# Two helices against a helix-turn-helix protein

## The target and its site

The target is a helix-turn-helix protein from the bacterium *Murimonas intestini*, and the sequence used may be one domain of it. Proteins of this class commonly bind DNA.

Target sequence: MAEILSYNGDYINRVFKKQTGRSILNYCQTVCMEEAARLLSTTTLDVQTIIKQLRYENRTHFNRLFKEYFQMTPGEYRVRHRKAMK

The site is largely helical. Its nonpolar middle includes Ile12, Val15, Phe16, Ile24, Leu25, Cys28 and Val31. Around this lie Tyr11, Gln19 and Tyr27, and towards one end come the charged residues Glu34, Glu35, Arg38, Arg55 and Glu57.

The binder is a 91-residue miniprotein that meets this site with its helices 1 and 4.

Starting design: MNAELLRLVLRLLLAMPRKSSFKTLVREAKEVAEAAKDVDEELARELQEIPDAAEKPEKHGKSSSSEEKEYLVKILETLIKIMRKLRKKSQ

Predicted starting complex, target first:
């Protein structure tokens, strides 16, 4: 049993939260959702391609989290937040 | 956005609070460093310079564990800097 690392999880999360204000999991999920939203609003990539580019594991979980973060589906987000490609 | 770098940083960040060996985390940090060379050579170098202290077969020393914690914090801080740089460029 790797006892040396048994406390690293809590320690690492405390250090990360002190510097960023968020847990590692929450931060990573937020970054993924924000980047997906950016791609939806600035590109014509379909949702599946965006999920693949972000290496998100599960399409069903992605859709659920996206709706949780933005209160709409990725498709709805694209329609409402579409920008000219720059 | 450098999609490969983003993926590697997120993977390593998610691995760091779990039951991962120091050796595994350093190896993944070196992968991040290779991908980061095109974004910021200084940050890439910071990760490349982290030694493989976990290569020693047996760790008696609490000093060895203390050193590993220091390097893990260094990795974490460098990943935060890389992520901030990636997010700035994507805006």
């Amino acid at each position: 049993m790797a006892e040396i690392l048994s406390y690293n999880g809590d320690y690492i999360n405390r250090v990360f939260k002190k510097q960023t204000g968020r847990s590692i999991l929450n931060y990573c999920q937020t970054v993924c959702m924000e980047e997906a939203a950016r791609l939806l609003s600035t590109t014509t990539l379909d949702v599946q391609t965006i999920i693949k580019q972000l290496r998100y594991e599960n399409r069903t979980h992605f859709n659920r989290l996206f709706k949780e973060y933005f209160q709409m589906t990725p498709g709805e987000y694209r329609v409402r937040h579409r920008k000219a490609m720059k | 956005m450098n999609a490969e770098l983003l993926r590697l940083v997120l993977r390593l960040l998610l691995a760091m609070p779990r039951k991962s060996s120091f050796k595994t985390l350093v190896r993944e940090a070196k992968e991040v460093a290779e991908a980061a060379k095109d974004v910021d050579e200084e940050l890439a170098r910071e990760l490349q310079e982290i030694p493989d202290a976990a290569e020693k077969p047996e760790k008696h020393g609490k000093s060895s564990s203390s050193e590993e914690k220091e390097y893990l914090v260094k990795i974490l801080e460098t990943l935060i800097k890389i992520m901030r740089k990636l997010r700035k460029k994507s805006q």

All structures and outcomes here are computed, not measured; "stronger" and "weaker" are predictions. Each step is compared with the reference, the best design so far, which at first is the starting design.

## The nonpolar middle

Step 1 makes three substitutions: glutamine in place of Pro17, glutamine in place of Leu72 and valine in place of Met83. The result is expected to be a weaker binder, so the reference stays. Pro17, on helix 1, touches the target's Gly9 and Ile24; Gln17 keeps only Ile24. Gln72 still meets the target's Ile12, and Val83 still meets Tyr27. A likely reason is that two polar side chains now sit against nonpolar surface, though the three changes cannot be separated.

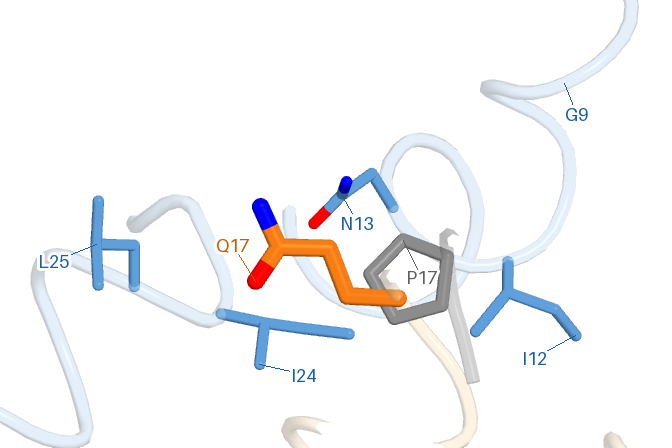
Glutamine (orange) in place of Pro17 (gray), with the target's Gly9, Ile12, Asn13, Ile24 and Leu25 in blue. These views use one predicted model apiece and draw its polar contacts as dashes; a bond that most other predictions lack is treated as absent in the text.

Step 2 puts methionine in place of Leu6 and isoleucine in place of Leu72. No clear change is predicted, and the reference stays. Met6, on helix 1, keeps its contact with the target's Glu35. Ile72, on helix 4, holds Ile12 and adds Tyr7. Both exchanges swap one nonpolar side chain for another of similar size, which probably explains the small effect.

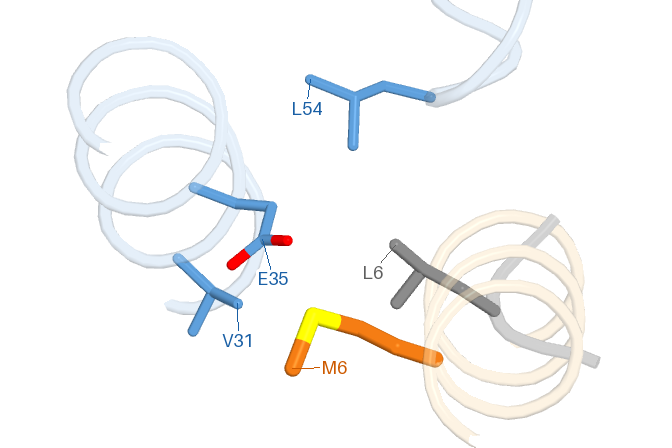
Methionine in place of Leu6, near the target's Val31, Glu35 and Leu54.

Step 3 places asparagine at Leu76 and arginine at Glu77, neighbors on helix 4. This is predicted to destabilize the complex severely, and the reference is kept. Leu76 packs among the target's Ile12, Val15 and Phe16, while Glu77 hydrogen-bonds to Gln19. The model of the variant is too uncertain for its contacts to be read. Polar asparagine is presumably a poor match for that nonpolar trio, but arginine may share the blame.

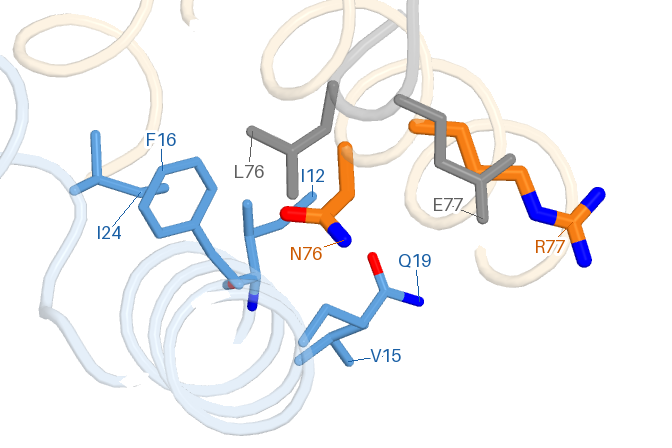
Asparagine in place of Leu76 and arginine in place of Glu77, with the target's Ile12, Val15, Phe16, Gln19 and Ile24.

Step 4 returns to the same pair, with phenylalanine in place of Leu76 and glutamine in place of Glu77, plus lysine in place of Met1. The predicted effect is negative, and the reference stands. Phe76 reaches the same three target residues as leucine did. Gln77, however, has only a marginal contact with the target's Gln19 and no hydrogen bond, and Ile80 loses its own contact there. The weakened hold on Gln19 may contribute; Met1 had only a faint contact with Arg38 to lose.

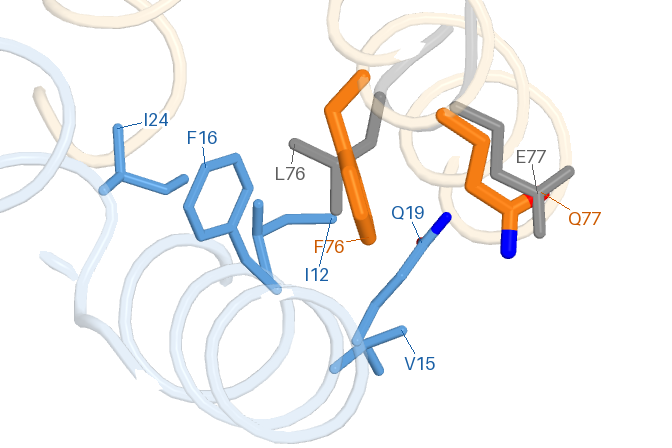
Phenylalanine in place of Leu76 and glutamine in place of Glu77, with the target's Ile12, Val15, Phe16, Gln19 and Ile24.

## The Tyr11 and Tyr27 edges

Step 5 substitutes asparagine for Lys69 and leucine for Met83, both on helix 4. The computed strength hardly moves, and the reference is unchanged. Asn69 still packs against the target's Tyr11, and Leu83 against Tyr27. Arg87 also gains a hydrogen bond to Tyr27. With the original contacts kept, a near-neutral outcome is unsurprising.

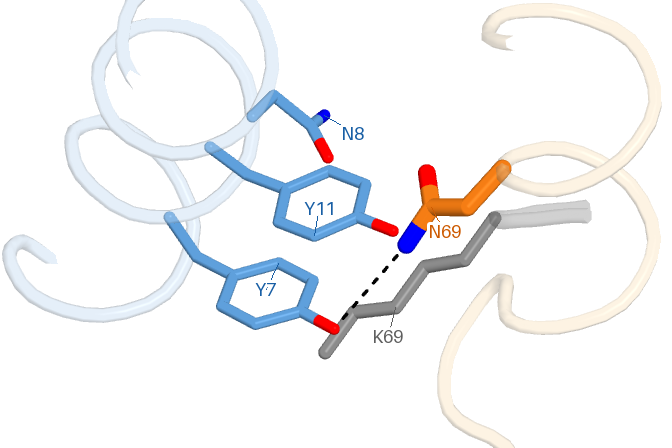
Asparagine in place of Lys69, beside the target's Tyr7, Asn8 and Tyr11.

Step 6 sets alanine at Met1 and glutamate at Met83. Again the prediction is about level, and the reference remains. Glu83 hydrogen-bonds to the target's Tyr27 and also touches Val31. Meanwhile Arg87 loses Val31 and Ile80 loses Gln19, so gains and losses may roughly cancel.

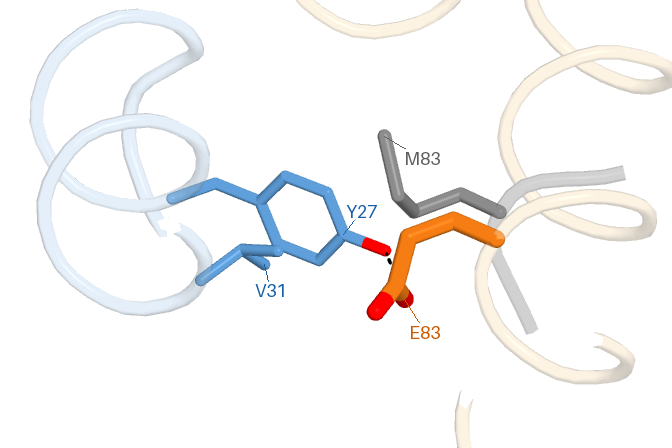
Glutamate in place of Met83, near the target's Tyr27 and Val31.

Step 7 combines tyrosine in place of Leu14, asparagine in place of Glu68 and arginine in place of Lys69. This too is expected to bind about as well as the reference, which stays. On helix 1, Tyr14 keeps both of leucine's partners, the target's Leu25 and Cys28. Arg69 keeps Tyr11 and adds a hydrogen bond to Asn8, while residue 68 has no steady contact before or after. The added hydrogen bond brings no visible benefit, and the contacts do not say why.

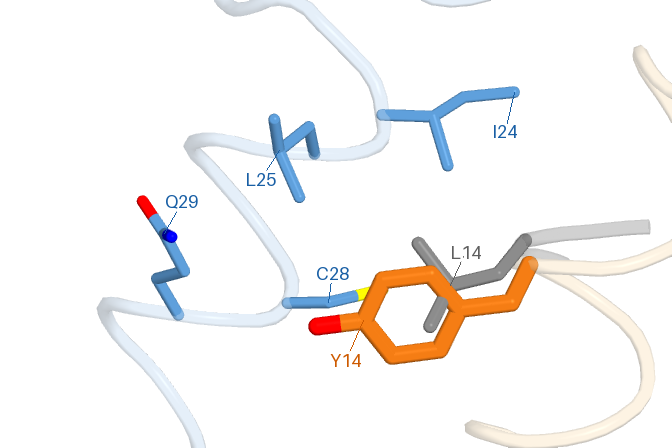
Tyrosine in place of Leu14, with the target's Ile24, Leu25, Cys28 and Gln29.

## The start of helix 1

Step 8 introduces two aromatic residues on helix 1: phenylalanine in place of Arg7 and tyrosine in place of Met16. The variant is predicted to be a far weaker binder, and the reference holds. Arg7 lies against the target's Arg55, a like charge. Phe7 leaves it for Glu35 and Leu54. Tyr16 keeps Ile12 and adds Gly9, where its side chain hydrogen-bonds to the backbone. These contacts look adequate on paper and do not explain so large a loss.

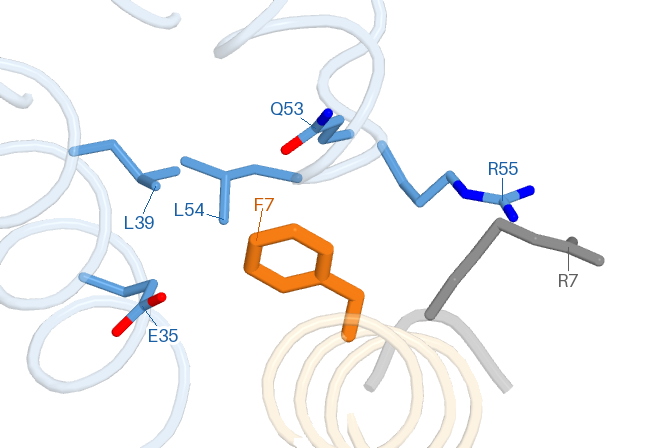
Phenylalanine in place of Arg7, near the target's Glu35, Leu39, Gln53, Leu54 and Arg55.

Step 9 brings threonine in place of Ala3, methionine in place of Leu8 and valine in place of Met83. It is predicted to stabilize the complex, and all three substitutions carry forward in a new reference. Ala3 barely meets the target's Gln53, whereas Thr3 hydrogen-bonds to Glu35 and Arg38. Val83 keeps Tyr27 and adds Val31, and Leu6 also gains Val31. Residue 8 has no steady contact in either form. Threonine's hydroxyl, which alanine lacks, is a plausible source of the gain, but the step does not isolate it.

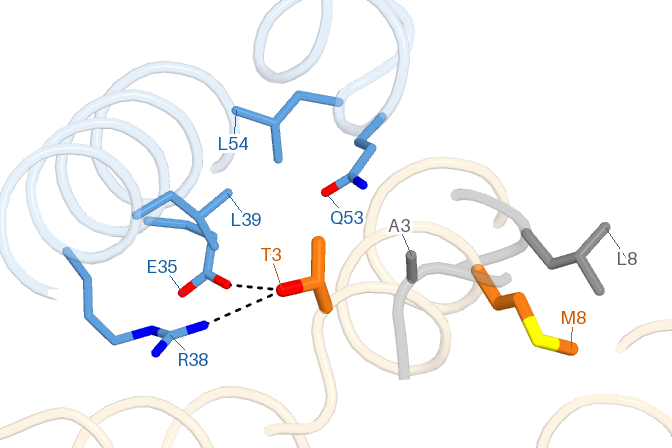
Threonine in place of Ala3 and methionine in place of Leu8, with the target's Glu35, Arg38, Leu39, Gln53 and Leu54.

Step 10 tries tyrosine in place of Arg7 and aspartate in place of Ser90. A weaker binder is expected, so the step 9 design remains the reference. Tyr7 still packs on the target's Arg55 but loses Leu54, and Thr3 no longer packs on Glu35. Near the end of helix 4, Ser90 has faint contacts with Glu35 and Arg38; Asp90 has none that last. Its negative charge may sit poorly near Glu35.

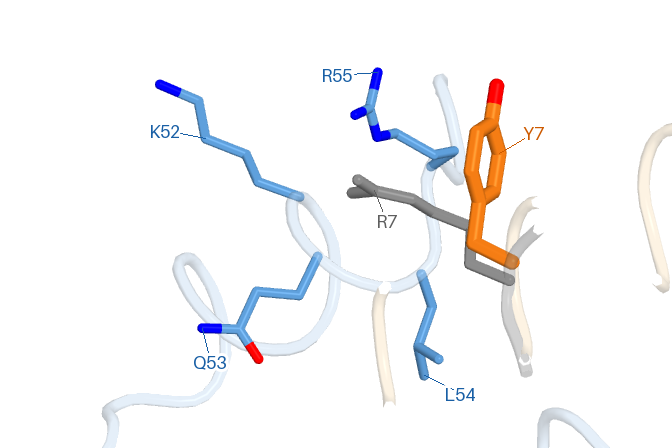
Tyrosine in place of Arg7, with the target's Lys52, Gln53, Leu54 and Arg55.

## The length of helix 4 and its helix 1 partners

Step 11 swaps in glutamate for Leu13, threonine for Glu77 and phenylalanine for Arg87. The predicted effect is strongly negative, and the reference stays. Leu13 sits on the target's Phe16 and Cys28, Glu77 bonds to Gln19, and Arg87 forms a salt bridge with Glu34 while covering Val31. No reliable contacts can be read for the variant. Burying a charge at 13 and removing one at 87 would both be expected to cost binding.

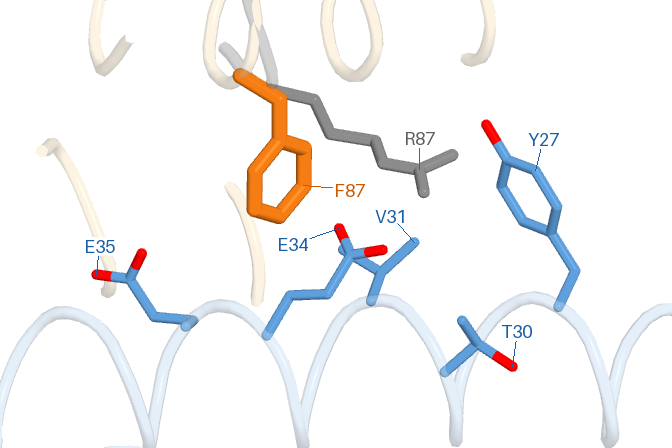
Phenylalanine in place of Arg87, the variant laid onto the earlier design's pose, with the target's Tyr27, Thr30, Val31, Glu34 and Glu35.

Step 12 has serine in place of Thr3, aspartate in place of Pro17 and valine in place of Leu76. It is predicted to be much weaker, leaving the reference as it was. Ser3 loses threonine's target contacts. Asp17 gains a hydrogen bond to Asn13 but gives up Gly9 and Ile12, and Val76 keeps Phe16 while losing Ile12 and Val15. Lost nonpolar contact is the likeliest common thread.

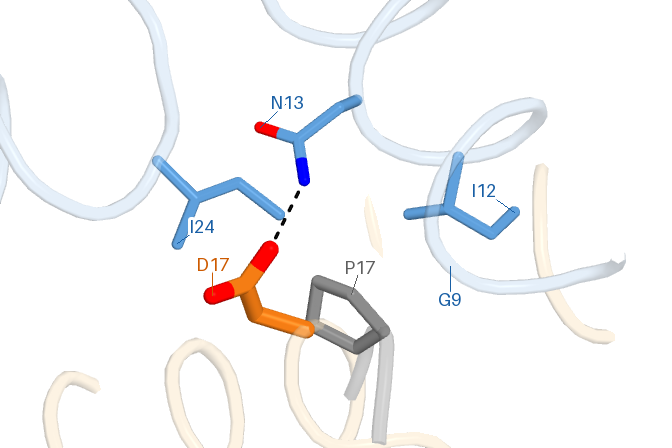
Aspartate in place of Pro17, with the target's Gly9, Ile12, Asn13 and Ile24.

Step 13 exchanges Leu72 for lysine and Arg84 for asparagine. The complex is modelled as less stable, and the reference stands. Leu72 packs on the target's Asn8 and Ile12; Lys72 keeps only Ile12. Residue 84 has marginal contacts in both forms. A charged side chain probably suits Ile12 less well than leucine does.

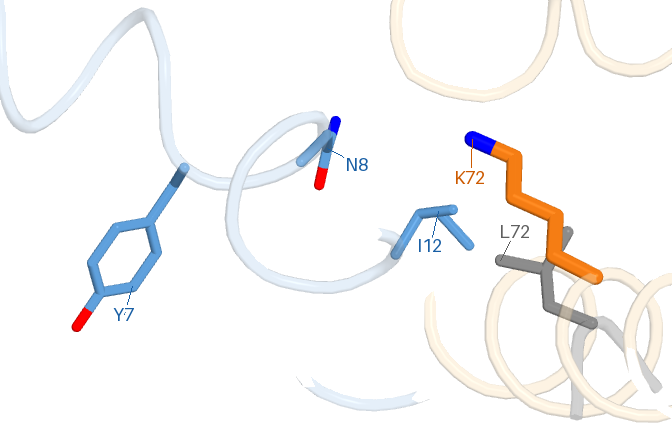
Lysine in place of Leu72, near the target's Tyr7, Asn8 and Ile12.

Step 14 installs phenylalanine at Met16, valine at Pro17 and valine at Lys69. All are nonpolar, yet a far weaker binder is predicted, and the reference is kept. Phe16 holds the target's Ile12, and Val69 holds Tyr11 and adds Asn8. Val17 trades Gly9 and Ile12 for Leu25. Nearby, Leu13 loses Phe16 and Leu14 loses Leu25, so the altered shapes may disturb the packing around them.

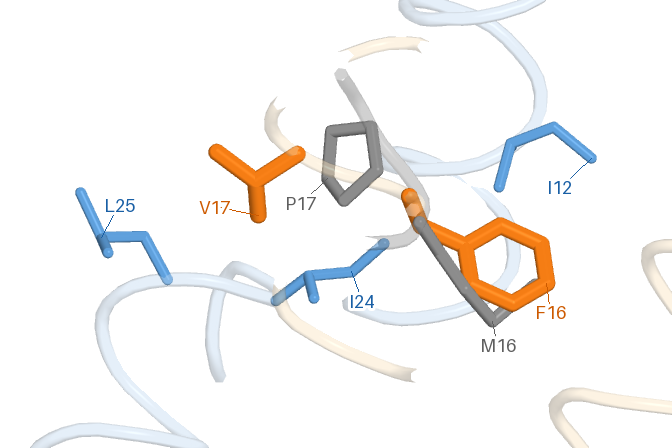
Valine in place of Pro17 and phenylalanine in place of Met16, the old binder laid onto the new pose, with the target's Ile12, Ile24 and Leu25.

Step 15 puts alanine in place of Leu76 and glutamine in place of Glu77. Weaker binding is predicted, and the reference does not change. Ala76 has no steady target contact, and Gln77 again loses the hydrogen bond to Gln19. Alanine is probably too short to fill leucine's place.

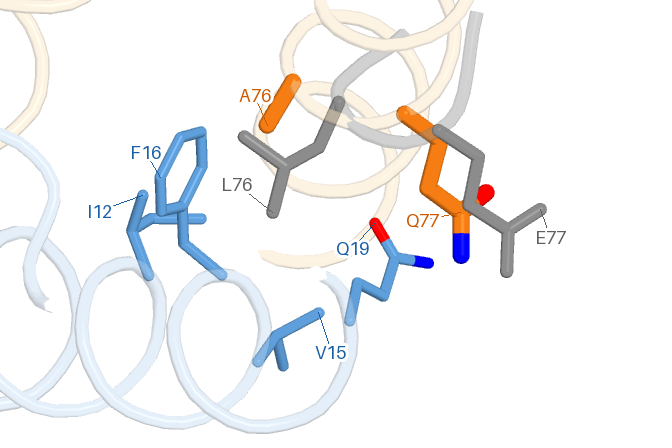
Alanine in place of Leu76 and glutamine in place of Glu77, with the target's Ile12, Val15, Phe16 and Gln19.

Step 16 features lysine in place of Glu68, glutamate in place of Leu76 and lysine in place of Arg87. It is expected to be a far weaker binder; the reference stays. The variant's contacts cannot be read with confidence. A charge at 76, facing Ile12, Val15 and Phe16, is a likely problem, though not an isolated one.

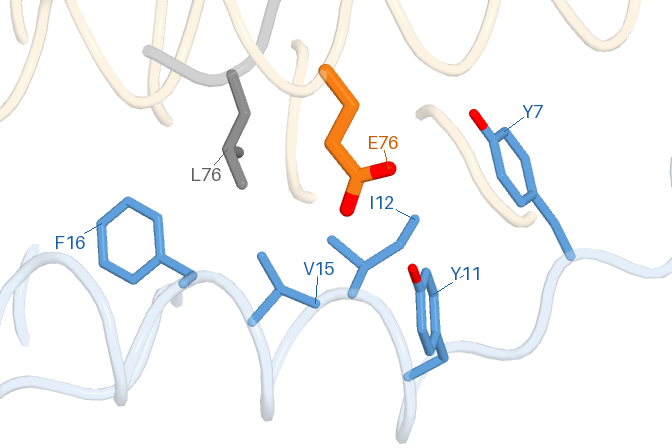
Glutamate in place of Leu76, with the target's Tyr7, Tyr11, Ile12, Val15 and Phe16.

Step 17 substitutes tyrosine for Leu72 and tryptophan for Arg87. The prediction is of a heavily destabilized complex, and the reference remains. Tyr72 loses the target's Asn8. Trp87 gives up the salt bridge with Glu34 and packs on Arg22, Tyr27 and Thr30 instead, as the whole binder shifts. Tryptophan's bulk and lack of charge may both matter.

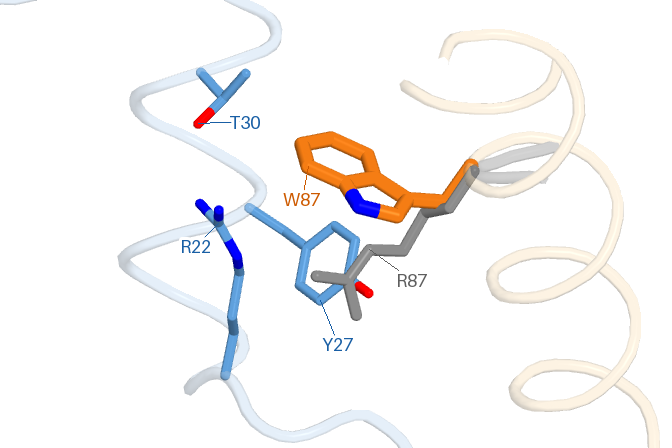
Tryptophan in place of Arg87, the old binder laid onto the new pose, with the target's Arg22, Tyr27 and Thr30.

## The Arg38 and Arg55 end

Step 18 joins asparagine in place of Leu6, tryptophan in place of Phe22 and glutamine in place of Ser90. The predicted effect is negative, and the reference stays. Asn6 only grazes the target's Val31 and Glu35, where leucine packs. Gln90 gains a hydrogen bond to Glu35 and packs on Arg38, while Trp22 loses a faint contact with Tyr7. The loss of nonpolar contact at 6 may outweigh the gain at 90.

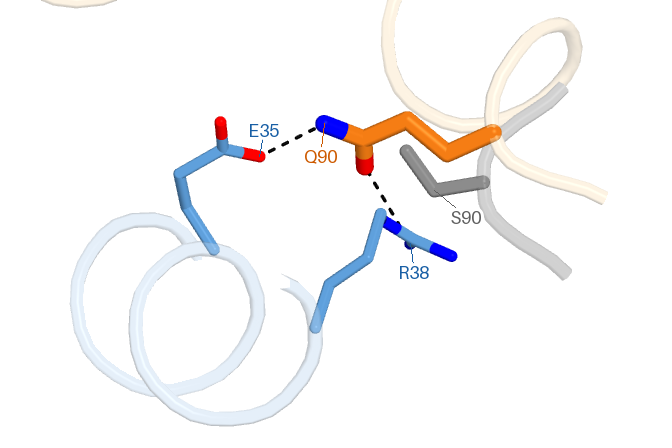
Glutamine in place of Ser90, near the target's Glu35 and Arg38.

Step 19 places glycine at Arg7 and alanine at Ser90. This is predicted to be a stronger binder, and both substitutions enter the new reference. Gly7 barely meets the target's Gln53, Leu54 and Arg55, while Ala90 packs on Arg38. Thr3 now reaches Gln53 and Leu54, and Glu4 reaches Gln53. Glycine removes both the bulk and the like charge beside Arg55, which may let its neighbors settle closer.

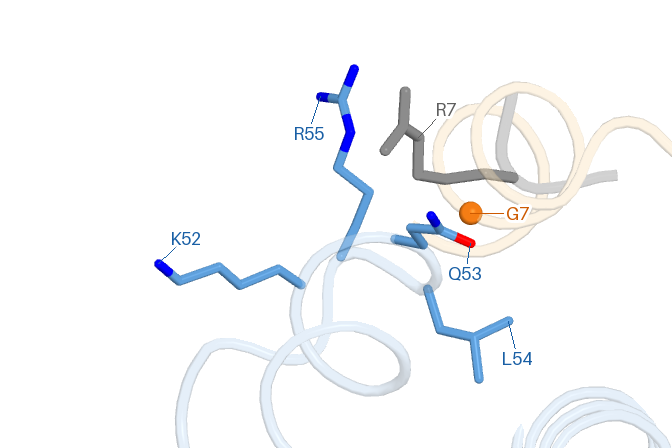
Glycine in place of Arg7, with the target's Lys52, Gln53, Leu54 and Arg55.

## The final design

The step 19 design is the overall best, predicted to be far stronger than the start. It carries Thr3, Gly7, Met8, Val83 and Ala90.

Final sequence: MNTELLGMVLRLLLAMPRKSSFKTLVREAKEVAEAAKDVDEELARELQEIPDAAEKPEKHGKSSSSEEKEYLVKILETLIKIVRKLRKKAQ

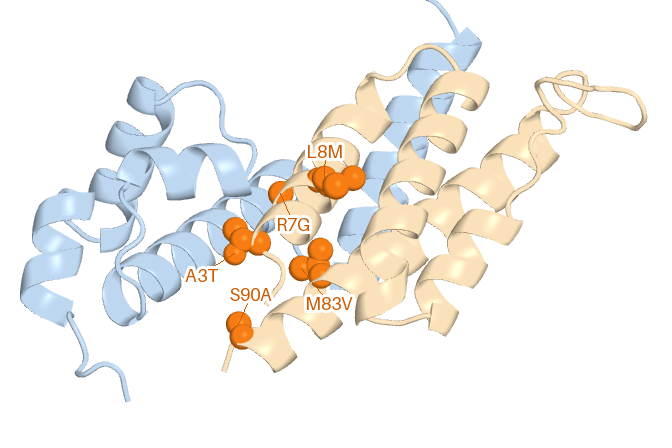
The whole final complex, target pale blue and binder pale orange, with the side chains that differ from the start as orange spheres.

## What this target wants from a binder

The predictions favor a nonpolar seam along helices 1 and 4. Leu76 is its clearest position: asparagine, phenylalanine, valine, alanine and glutamate all accompany losses against Ile12, Val15 and Phe16, though never alone. Leu13 belongs to the same seam. At 72, leucine or isoleucine serves Ile12, while glutamine, lysine and tyrosine appear in weaker designs. Position 6 tolerates methionine, but asparagine comes with a loss. Pro17 and Met16 are best kept, since every replacement tried falls in a weaker design.

Polar partners matter at particular points. Glu77 pairs with Gln19, and Arg87 with Glu34; all replacements of either accompany losses, always in company. Threonine at 3 is favored near Glu35.

Other places are more forgiving. Position 69 accepts asparagine or arginine beside Tyr11, and 83 accepts leucine, glutamate or valine beside Tyr27. Near Arg55 and Arg38, the small pair Gly7 and Ala90 is favored, while bulky aromatics at 7 and aspartate or glutamine at 90 occur in weaker designs. Above all, avoid placing polar or charged groups against the nonpolar middle, and do not count on a new hydrogen bond to repay lost packing.